The target is 23S rRNA (pseudouridine(1915)-N(3))-methyltransferase RlmH from Eubacteriales: MTYHIYCNQKSIRTHYAEAIAEFTKRLSAYCSTQLHCADNLSEFYLEYKANHALLWIQSGPSSYTSEEFASFINALQQQGSSTVHILIGYSTDELNALYEQLGYDTSVTFLSLTSFQLSTETIGLMCYEQLYRAYTILQGKTYHK

We start from this antibody Fv, its heavy (H:) and light (L:) chains each numbered sequentially: VH: DVQLQESGPSLVKPSQTLSLTCSVTGDSVASGSWSWIRKFPGNRLEYMGYVNYKGKANYNPSLKSRISITRDTSKNQYYLDLNSVTTEDTATYYCANMFLEYWGQGTLVTVSA VL: DIVLTQSPATLSVTPGNSVSLSCRASQSIQIPLHWYQQKSHESPRLLIKFAYTLQSGIPSRFSGSGSGTDFTLSINSVETEDFGMYFCQQRKKSPLTFGGGTKLEIK

Structure prediction before any mutation:
Amino acid sequence: MTYHIYCNQKSIRTHYAEAIAEFTKRLSAYCSTQLHCADNLSEFYLEYKANHALLWIQSGPSSYTSEEFASFINALQQQGSSTVHILIGYSTDELNALYEQLGYDTSVTFLSLTSFQLSTETIGLMCYEQLYRAYTILQGKTYHK
Amino acid sequence: DVQLQESGPSLVKPSQTLSLTCSVTGDSVASGSWSWIRKFPGNRLEYMGYVNYKGKANYNPSLKSRISITRDTSKNQYYLDLNSVTTEDTATYYCANMFLEYWGQGTLVTVSA
Amino acid sequence: DIVLTQSPATLSVTPGNSVSLSCRASQSIQIPLHWYQQKSHESPRLLIKFAYTLQSGIPSRFSGSGSGTDFTLSINSVETEDFGMYFCQQRKKSPLTFGGGTKLEIK
């Protein structure tokens, strides 16, 4: 599994980048992750293919518990998905542009990680932590309590 | 500031082709994506399809090979052609952008012998 | 195809009161659910996109809620210019489909 995480910021603050780097290292036992920091989706359009999974992170009530998110990740693997794109902090105008570029036969999964209003880089870090937690749940590791 | 206006016949005979034009002002047909919608008697709306900024069309499967949406970027216009019409194609036809943010005024097309 | 069922078919309200219009989907569409208004002799107007994002120029008395299969358009303190037809549309999966509409009329 390869995860491309896109944050709608030109850059992230150093402490966030360091924390994400630590989760990237821990995640390397299970998957590959790559962070993209940009105020546009140009890199997403270069990387995306129609058989990849596409997740749009939205505001609103949290979609899952940590166990439910782990089950969701497992279901993506069981479906044979090799690459997942996770889009964080992009506007509804950019979502319309995505549909204009890719068409309405594109499958987009909409997901909320928390009901709180948080900064894009905080959501990005949370996404990495929840991915790591999901893999430890699936492997029976003690990280998840 | 973006304006769309439908034009074409108000009466079409069964088995003929319904042809409509949408004229766009305040924006470029070449850089946008554009759709056709119809409203049947009884207030039922149907999204017929669109042509994107690359000129590629996508159609509602219920209309399959009967529908064609094309454009002429030099005239800043796009078109609906609906083949082999029946009385069930009687509707008000609207042009709009792909995301339905800007709509034309609508034109009633009646299909009758 | 995703079928959208709007209820009630007709809703009578006295201006100044608040109302809620329902849209139910035959399968989960999450948030690409949009709301349109059409007054007599006018073209449809986009009110709300992606379940709860208010379109520019739409009064704040309009709001959307819901996700998954159950969606609501709310109008706080209905004004006389609000009477007309209201349609929901799903934009998750082709073919893009509309609900059958709710007529909002004066009581």
């Amino acid at each position: 599994m390869t995860y491309h995480i896109y944050c709608n910021q030109k850059s992230i603050r150093t402490h966030y980048a360091e924390a994400i780097a630590e989760f990237t290292k821990r995640l390397s036992a299970y998957c590959s992750t790559q962070l993209h920091c940009a105020d546009n989706l140009s890199e997403f359009y270069l990387e995306y293919k129609a058989n990849h999974a596409l997740l749009w992170i939205q505001s609103g009530p949290s979609s899952y518990t940590s166990e439910e998110f782990a089950s969701f990740i497992n279901a993506l693997q069981q479906q044979g998905s090799s690459t997942v794109h996770i889009l964080i902090g992009y506007s509804t105008d950019e979502l319309n542009a995505l549909y204009e570029q890719l068409g309405y036969d594109t499958s987009v999964t909409f997901l909320s990680l928390t009901s709180f209003q948080l900064s894009t880089e905080t959501i990005g870090l949370m996404c990495y932590e929840q991915l790591y937690r999901a893999y430890t749940i699936l492997q029976g590791k003690t990280y998840h309590k | 500031d973006v304006q769309l206006q439908e034009s074409g016949p108000s009466l079409v005979k069964p088995s003929q082709t319904l042809s409509l034009t949408c004229s766009v002002t305040g924006d470029s047909v070449a850089s946008g994506s554009w759709s056709w919608i119809r409203k049947f008697p009884g207030n039922r709306l149907e999204y017929m399809g669109y042509v994107n900024y690359k000129g590629k069309a996508n159609y509602n499967p219920s209309l399959k090979s009967r529908i064609s949406i094309t454009r002429d970027t030099s005239k800043n216009q796009y078109y609906l052609d609906l083949n082999s019409v029946t009385t069930e194609d009687t509707a008000t036809y609207y042009c709009a952008n792909m995301f339905l943010e800007y709509w034309g005024q609508g034109t009633l097309v009646t299909v009758s012998a | 195809d995703i079928v959208l069922t709007q209820s009630p078919a007709t809703l009578s309200v006295t201006p100044g009161n608040s109302v809620s219009l329902s849209c139910r989907a035959s399968q989960s569409i999450q948030i690409p659910l949009h709301w349109y208004q059409q007054k007599s002799h006018e073209s449809p107007r986009l009110l709300i996109k992606f379940a709860y994002t208010l379109q520019s120029g739409i009064p704040s008395r309009f709001s959307g809620s819901g996700s998954g299969t159950d969606f609501t358009l709310s109008i706080n303190s209905v004004e006389t210019e609000d009477f007309g037809m209201y349609f929901c549309q799903q934009r998750k999966k082709s073919p893009l489909t509309f609900g059958g509409g709710t007529k909002l009329e004066i009581k």

Every structure and every effect on binding described here is computed, not measured.

## Variant 1: H:Y50H and L:I31K

We begin with H:Y50H and L:I31K, a pair predicted to bind far worse than the starting design. Originally, H:Tyr50 rests against the target's Tyr104, and L:Ile31 against its Gln58 and Phe110. The variant cannot be placed reliably on the target. A smaller, more polar ring or a charge beside Phe110 could each spoil nonpolar packing, but we cannot separate them.

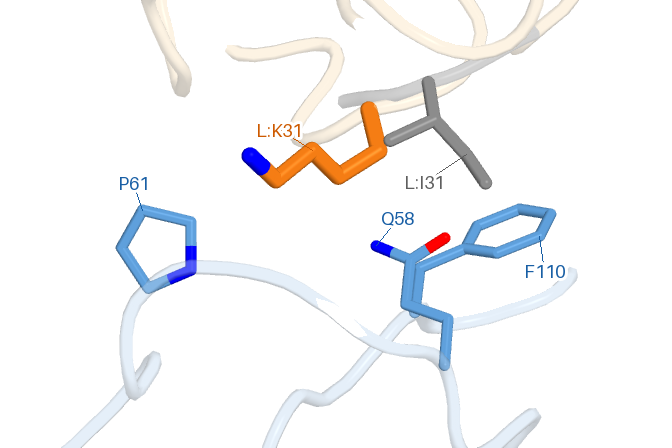
L:I31K near the target's Gln58, Pro61 and Phe110, with the old side chain gray, the new one orange and target residues blue. Only one of the repeated predictions is pictured each time, with dashes for its possible hydrogen bonds; some don't hold up in repeat predictions, and the text doesn't count them.

## Variant 2: H:M98F

On its own, H:M98F is predicted to be strongly deleterious. H:Met98, in CDR-H3, lies against the target's Glu100 and Tyr104, and with phenylalanine no dependable binding mode emerges. This space probably suits a flexible chain better than a broad, rigid ring.

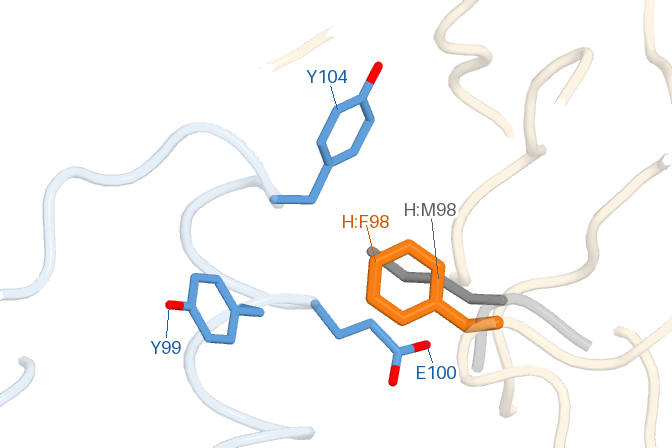
H:M98F beside the target's Tyr99, Glu100 and Tyr104.

## Variant 3: L:F50L

Next comes L:F50L in CDR-L2, which is predicted to bind much worse. The phenylalanine covers Thr92, Leu95 and Asn96 on a helical stretch of the target. Leucine leaves the complex uncertain, suggesting that hydrophobicity is not enough without the ring's reach and flat face.

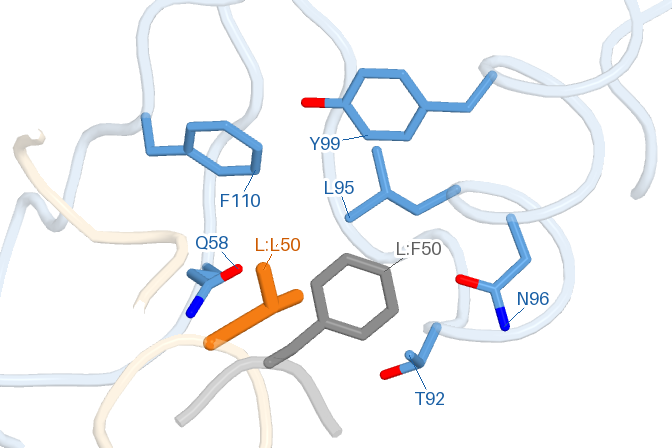
L:F50L with the target's Thr92, Leu95, Asn96 and Tyr99.

## Variant 4: L:R91M

For L:R91M, in CDR-L3, the prediction is far worse binding. Arginine lies against the target's Tyr104 and hydrogen-bonds to it. Methionine meets the target's Tyr99 instead, while H:Ser33 and H:Met98 lose their packing against Glu100. The disturbance seems to spread to the heavy chain's side of the interface.

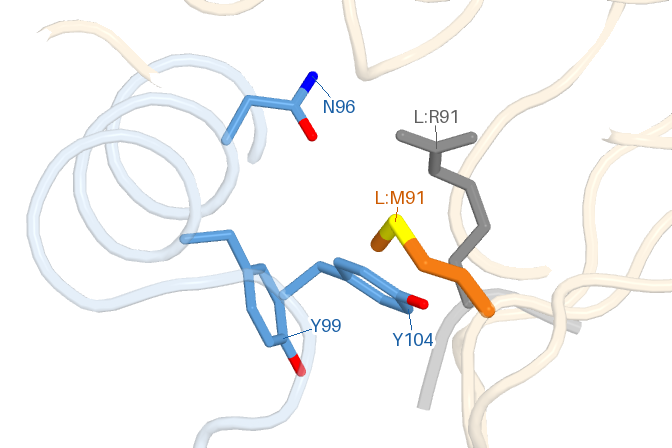
L:R91M among the target's Asn96, Tyr99 and Tyr104.

## Variant 5: L:R91N

At the same position, L:R91N is predicted to bind better, and it replaces the starting design as the current lead. Asparagine gives up the hydrogen bond to the target's Tyr104 but stays against that residue, and H:Met98 gains a backbone hydrogen bond with it. So arginine is dispensable. Unlike methionine, a short polar side chain may let the neighboring loops settle around the tyrosine.

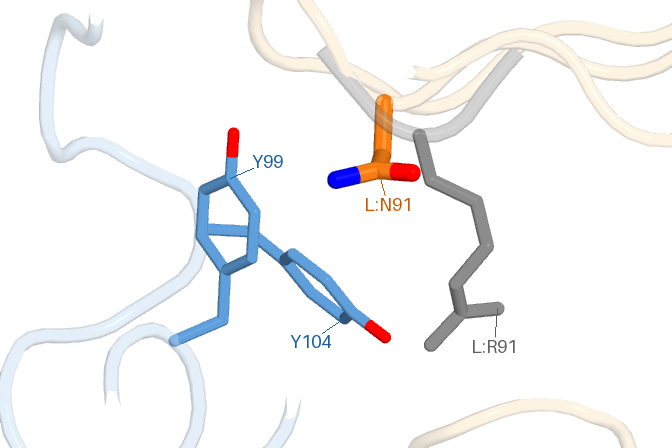
L:R91N next to the target's Tyr99 and Tyr104.

## Variant 6: H:S31L and L:F50K

Adding H:S31L and L:F50K to the current lead is predicted to be highly deleterious. H:Ser31 only grazes the target's Glu100, whereas L:Phe50 now spans its Thr92, Leu95, Asn96 and Tyr99. We have no trustworthy structure for the variant. Trading that ring for a charged chain is the likelier cause, though the leucine may contribute.

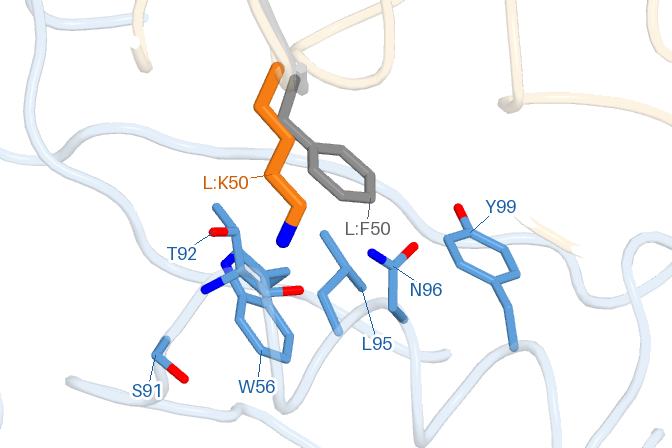
L:F50K, laid onto the earlier design's pose, near the target's Thr92, Leu95, Asn96 and Tyr99.

## Variant 7: L:F50H and L:T53L

With L:F50H and L:T53L together in CDR-L2, the antibody is predicted to bind far worse. L:Thr53 makes only glancing contact with the target's Thr92, beside the patch under L:Phe50. The new contacts cannot be assigned with confidence. Histidine keeps a ring, but perhaps one too small and polar for this patch, and the leucine's share is unknown.

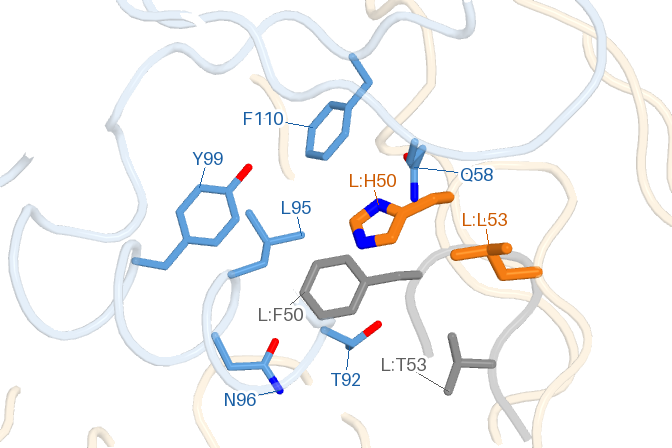
L:F50H and L:T53L with the target's Thr92, Leu95, Asn96 and Tyr99.

## Variant 8: L:P32V and L:S94Y

Now take L:P32V with L:S94Y: predicted binding is much worse. Valine keeps proline's contact with the target's Phe110, and tyrosine leans on its Tyr104 and Asp105, which serine scarcely reaches. Other packing appears too, but L:Lys49 loses its salt bridge to the target's Asp93, and L:Phe50 loses touch with Asn96 and Tyr99. Added bulk or an altered loop may be tilting the antibody away from that helical stretch.

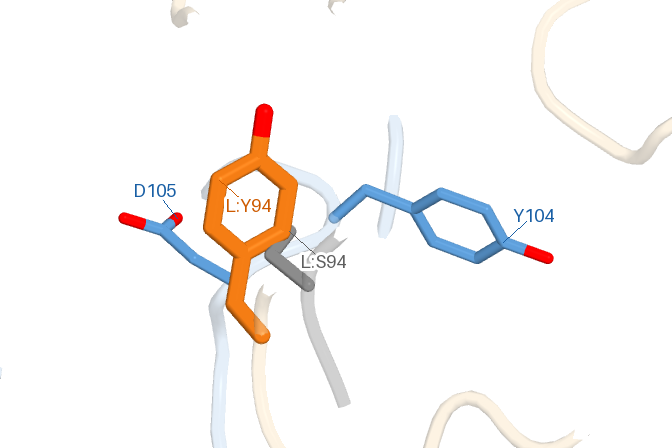
L:S94Y beside the target's Tyr104 and Asp105.

## Variant 9: H:Y53F and L:T53D

The combination of H:Y53F and L:T53D is predicted to be beneficial, and both join L:R91N in the current lead. In CDR-H2, removing the hydroxyl exchanges a hydrogen bond to the target's Gln101 for packing, while the ring stays on Glu100. L:Asp53 sits against the target's Thr92 and hydrogen-bonds to it, where threonine hardly made contact. L:Ser94 also gains a hydrogen bond to the target's backbone at Tyr104. A carboxylate is a natural partner for threonine, but neither mutation is tested alone, so neither gets sole credit.

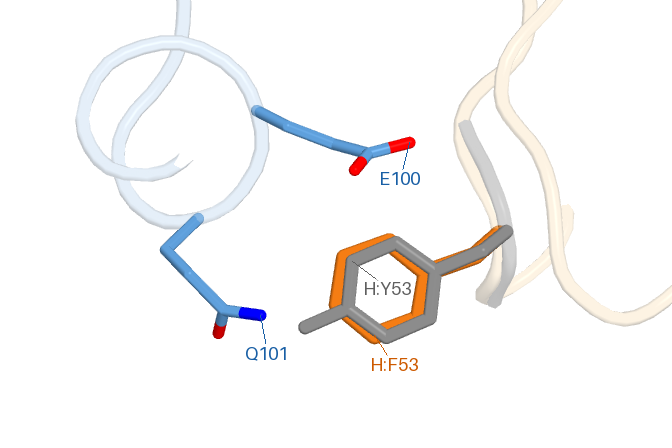
H:Y53F with the target's Glu100 and Gln101.

## Variant 10: L:Q30F and L:I31L

In CDR-L1, L:Q30F plus L:I31L is predicted to bind worse than the current lead. Leucine keeps isoleucine's partners, and phenylalanine spreads over the target's Gln58, Gly60, Phe110, Leu111 and Ser112, with L:Ser67 adding contacts nearby. However, the hydrogen bonds from L:Gln30 and L:Lys92 to the target's backbone at Phe110 and Val108 disappear, as does the packing of L:Asp53 against Thr92. A wider footprint apparently does not repay those losses.

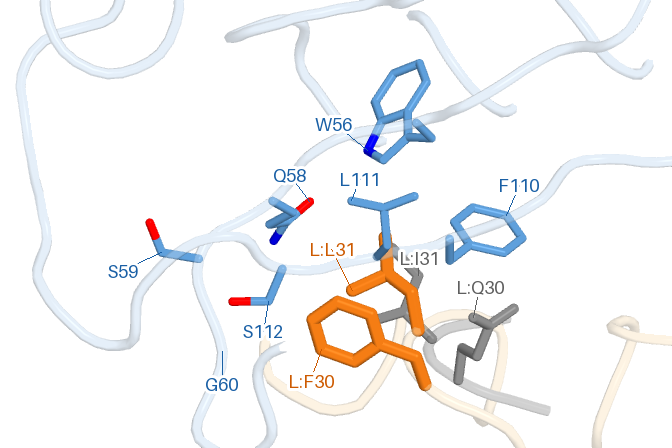
L:Q30F and L:I31L near the target's Gln58, Gly60, Phe110, Leu111 and Ser112.

## Variant 11: H:F99L and L:N91D

Pairing H:F99L with L:N91D is predicted to be severely deleterious. In the current lead, H:Phe99 lies across the target's Asn96 and Glu100, and L:Asn91 touches its Tyr104. No convincing arrangement is found for the variant. The cost could come from losing the ring, from putting a negative charge against the tyrosine, or from both.

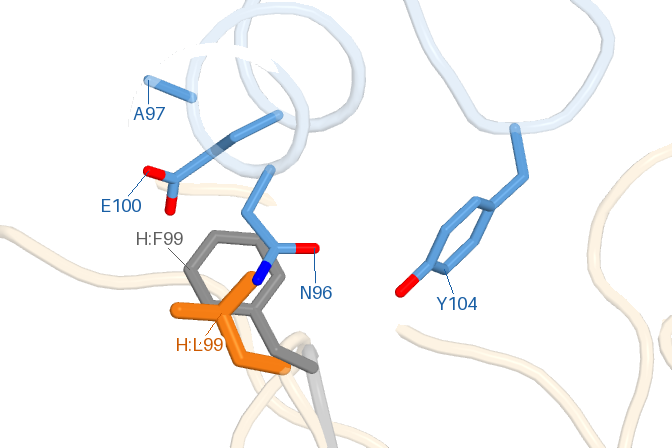
H:F99L, overlaid on the earlier design's pose, with the target's Asn96, Ala97, Glu100 and Tyr104.

## Variant 12: H:F99Y

The single mutation H:F99Y is predicted to be neutral, and we keep phenylalanine. Tyrosine preserves the packing against the target's Asn96 and Glu100 and adds a hydrogen bond to the latter. That bond may merely offset the cost of stripping water from the partners.

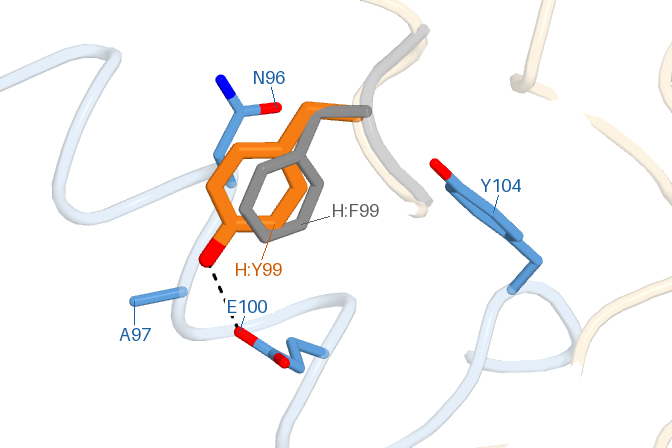
H:F99Y beside the target's Asn96, Ala97, Glu100 and Tyr104.

## Variant 13: L:P32V and L:L96M

Here L:P32V comes with L:L96M, and the variant is predicted to bind worse. Each position keeps its target partner, Phe110 and Tyr104 respectively, yet H:Tyr50 and L:Ser94 lose their hydrogen bonds to the Tyr104 backbone. Proline's rigidity or leucine's branched shape may help hold those neighbors in position.

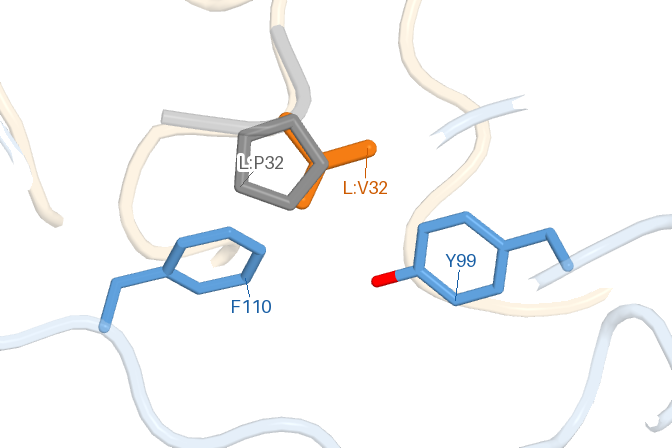
L:P32V near the target's Tyr99 and Phe110.

## Variant 14: H:F99R and L:F50H

Far worse binding is predicted for H:F99R with L:F50H. The phenylalanines both touch the target's Asn96, with H:Phe99 extending to Glu100 and L:Phe50 to Thr92 and Leu95. Arginine could in principle pair with the glutamate, but the modelled complex is too uncertain to tell. Lost aromatic packing is a plausible explanation.

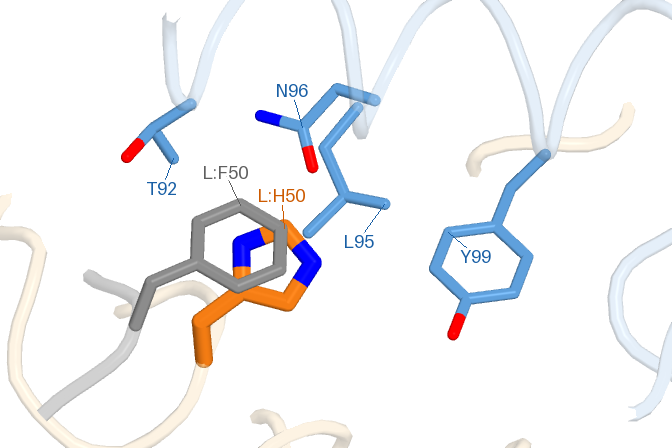
L:F50H among the target's Thr92, Leu95, Asn96 and Tyr99.

## What the predictions favor

The best design is variant 9, which carries H:Y53F, L:T53D and L:R91N and is predicted, with a confidently modelled interface, to bind far better than the start: VH: DVQLQESGPSLVKPSQTLSLTCSVTGDSVASGSWSWIRKFPGNRLEYMGYVNFKGKANYNPSLKSRISITRDTSKNQYYLDLNSVTTEDTATYYCANMFLEYWGQGTLVTVSA VL: DIVLTQSPATLSVTPGNSVSLSCRASQSIQIPLHWYQQKSHESPRLLIKFAYDLQSGIPSRFSGSGSGTDFTLSINSVETEDFGMYFCQQNKKSPLTFGGGTKLEIK

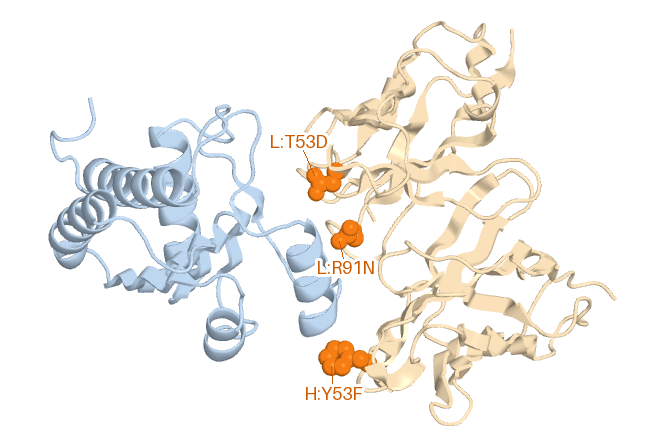
The whole final complex, with the target pale blue, the binder pale orange and side chains that differ from the start as orange spheres.

Along the target's helical surface, the predictions favor aromatic rings: phenylalanine at L:50 over Thr92, Leu95 and Asn96, and phenylalanine or tyrosine at H:99 over Asn96 and Glu100. H:Phe53 and L:Asp53 are favored as a pair. H:Ser33 and L:Lys49, never mutated, supply polar partners for the target's Glu100 and Asp93.

Around the target's Tyr104, they favor flexible methionine at H:98 and small, neutral, polar asparagine at L:91, with L:Leu96 alongside and H:Tyr50 and L:Ser94 bonding to the backbone. Near its Val108 and Phe110, they favor keeping the backbone bonds made by L:Lys92 and L:Gln30, beside the compact L:Ile31 and L:Pro32.

The predictions argue against a phenyl ring at H:98, methionine at L:91, and aliphatic, charged or smaller replacements for the rings at L:50 and H:99, though for H:99 that evidence comes only from paired mutations. They also argue against extra bulk that gains contact at the expense of existing hydrogen bonds or the salt bridge.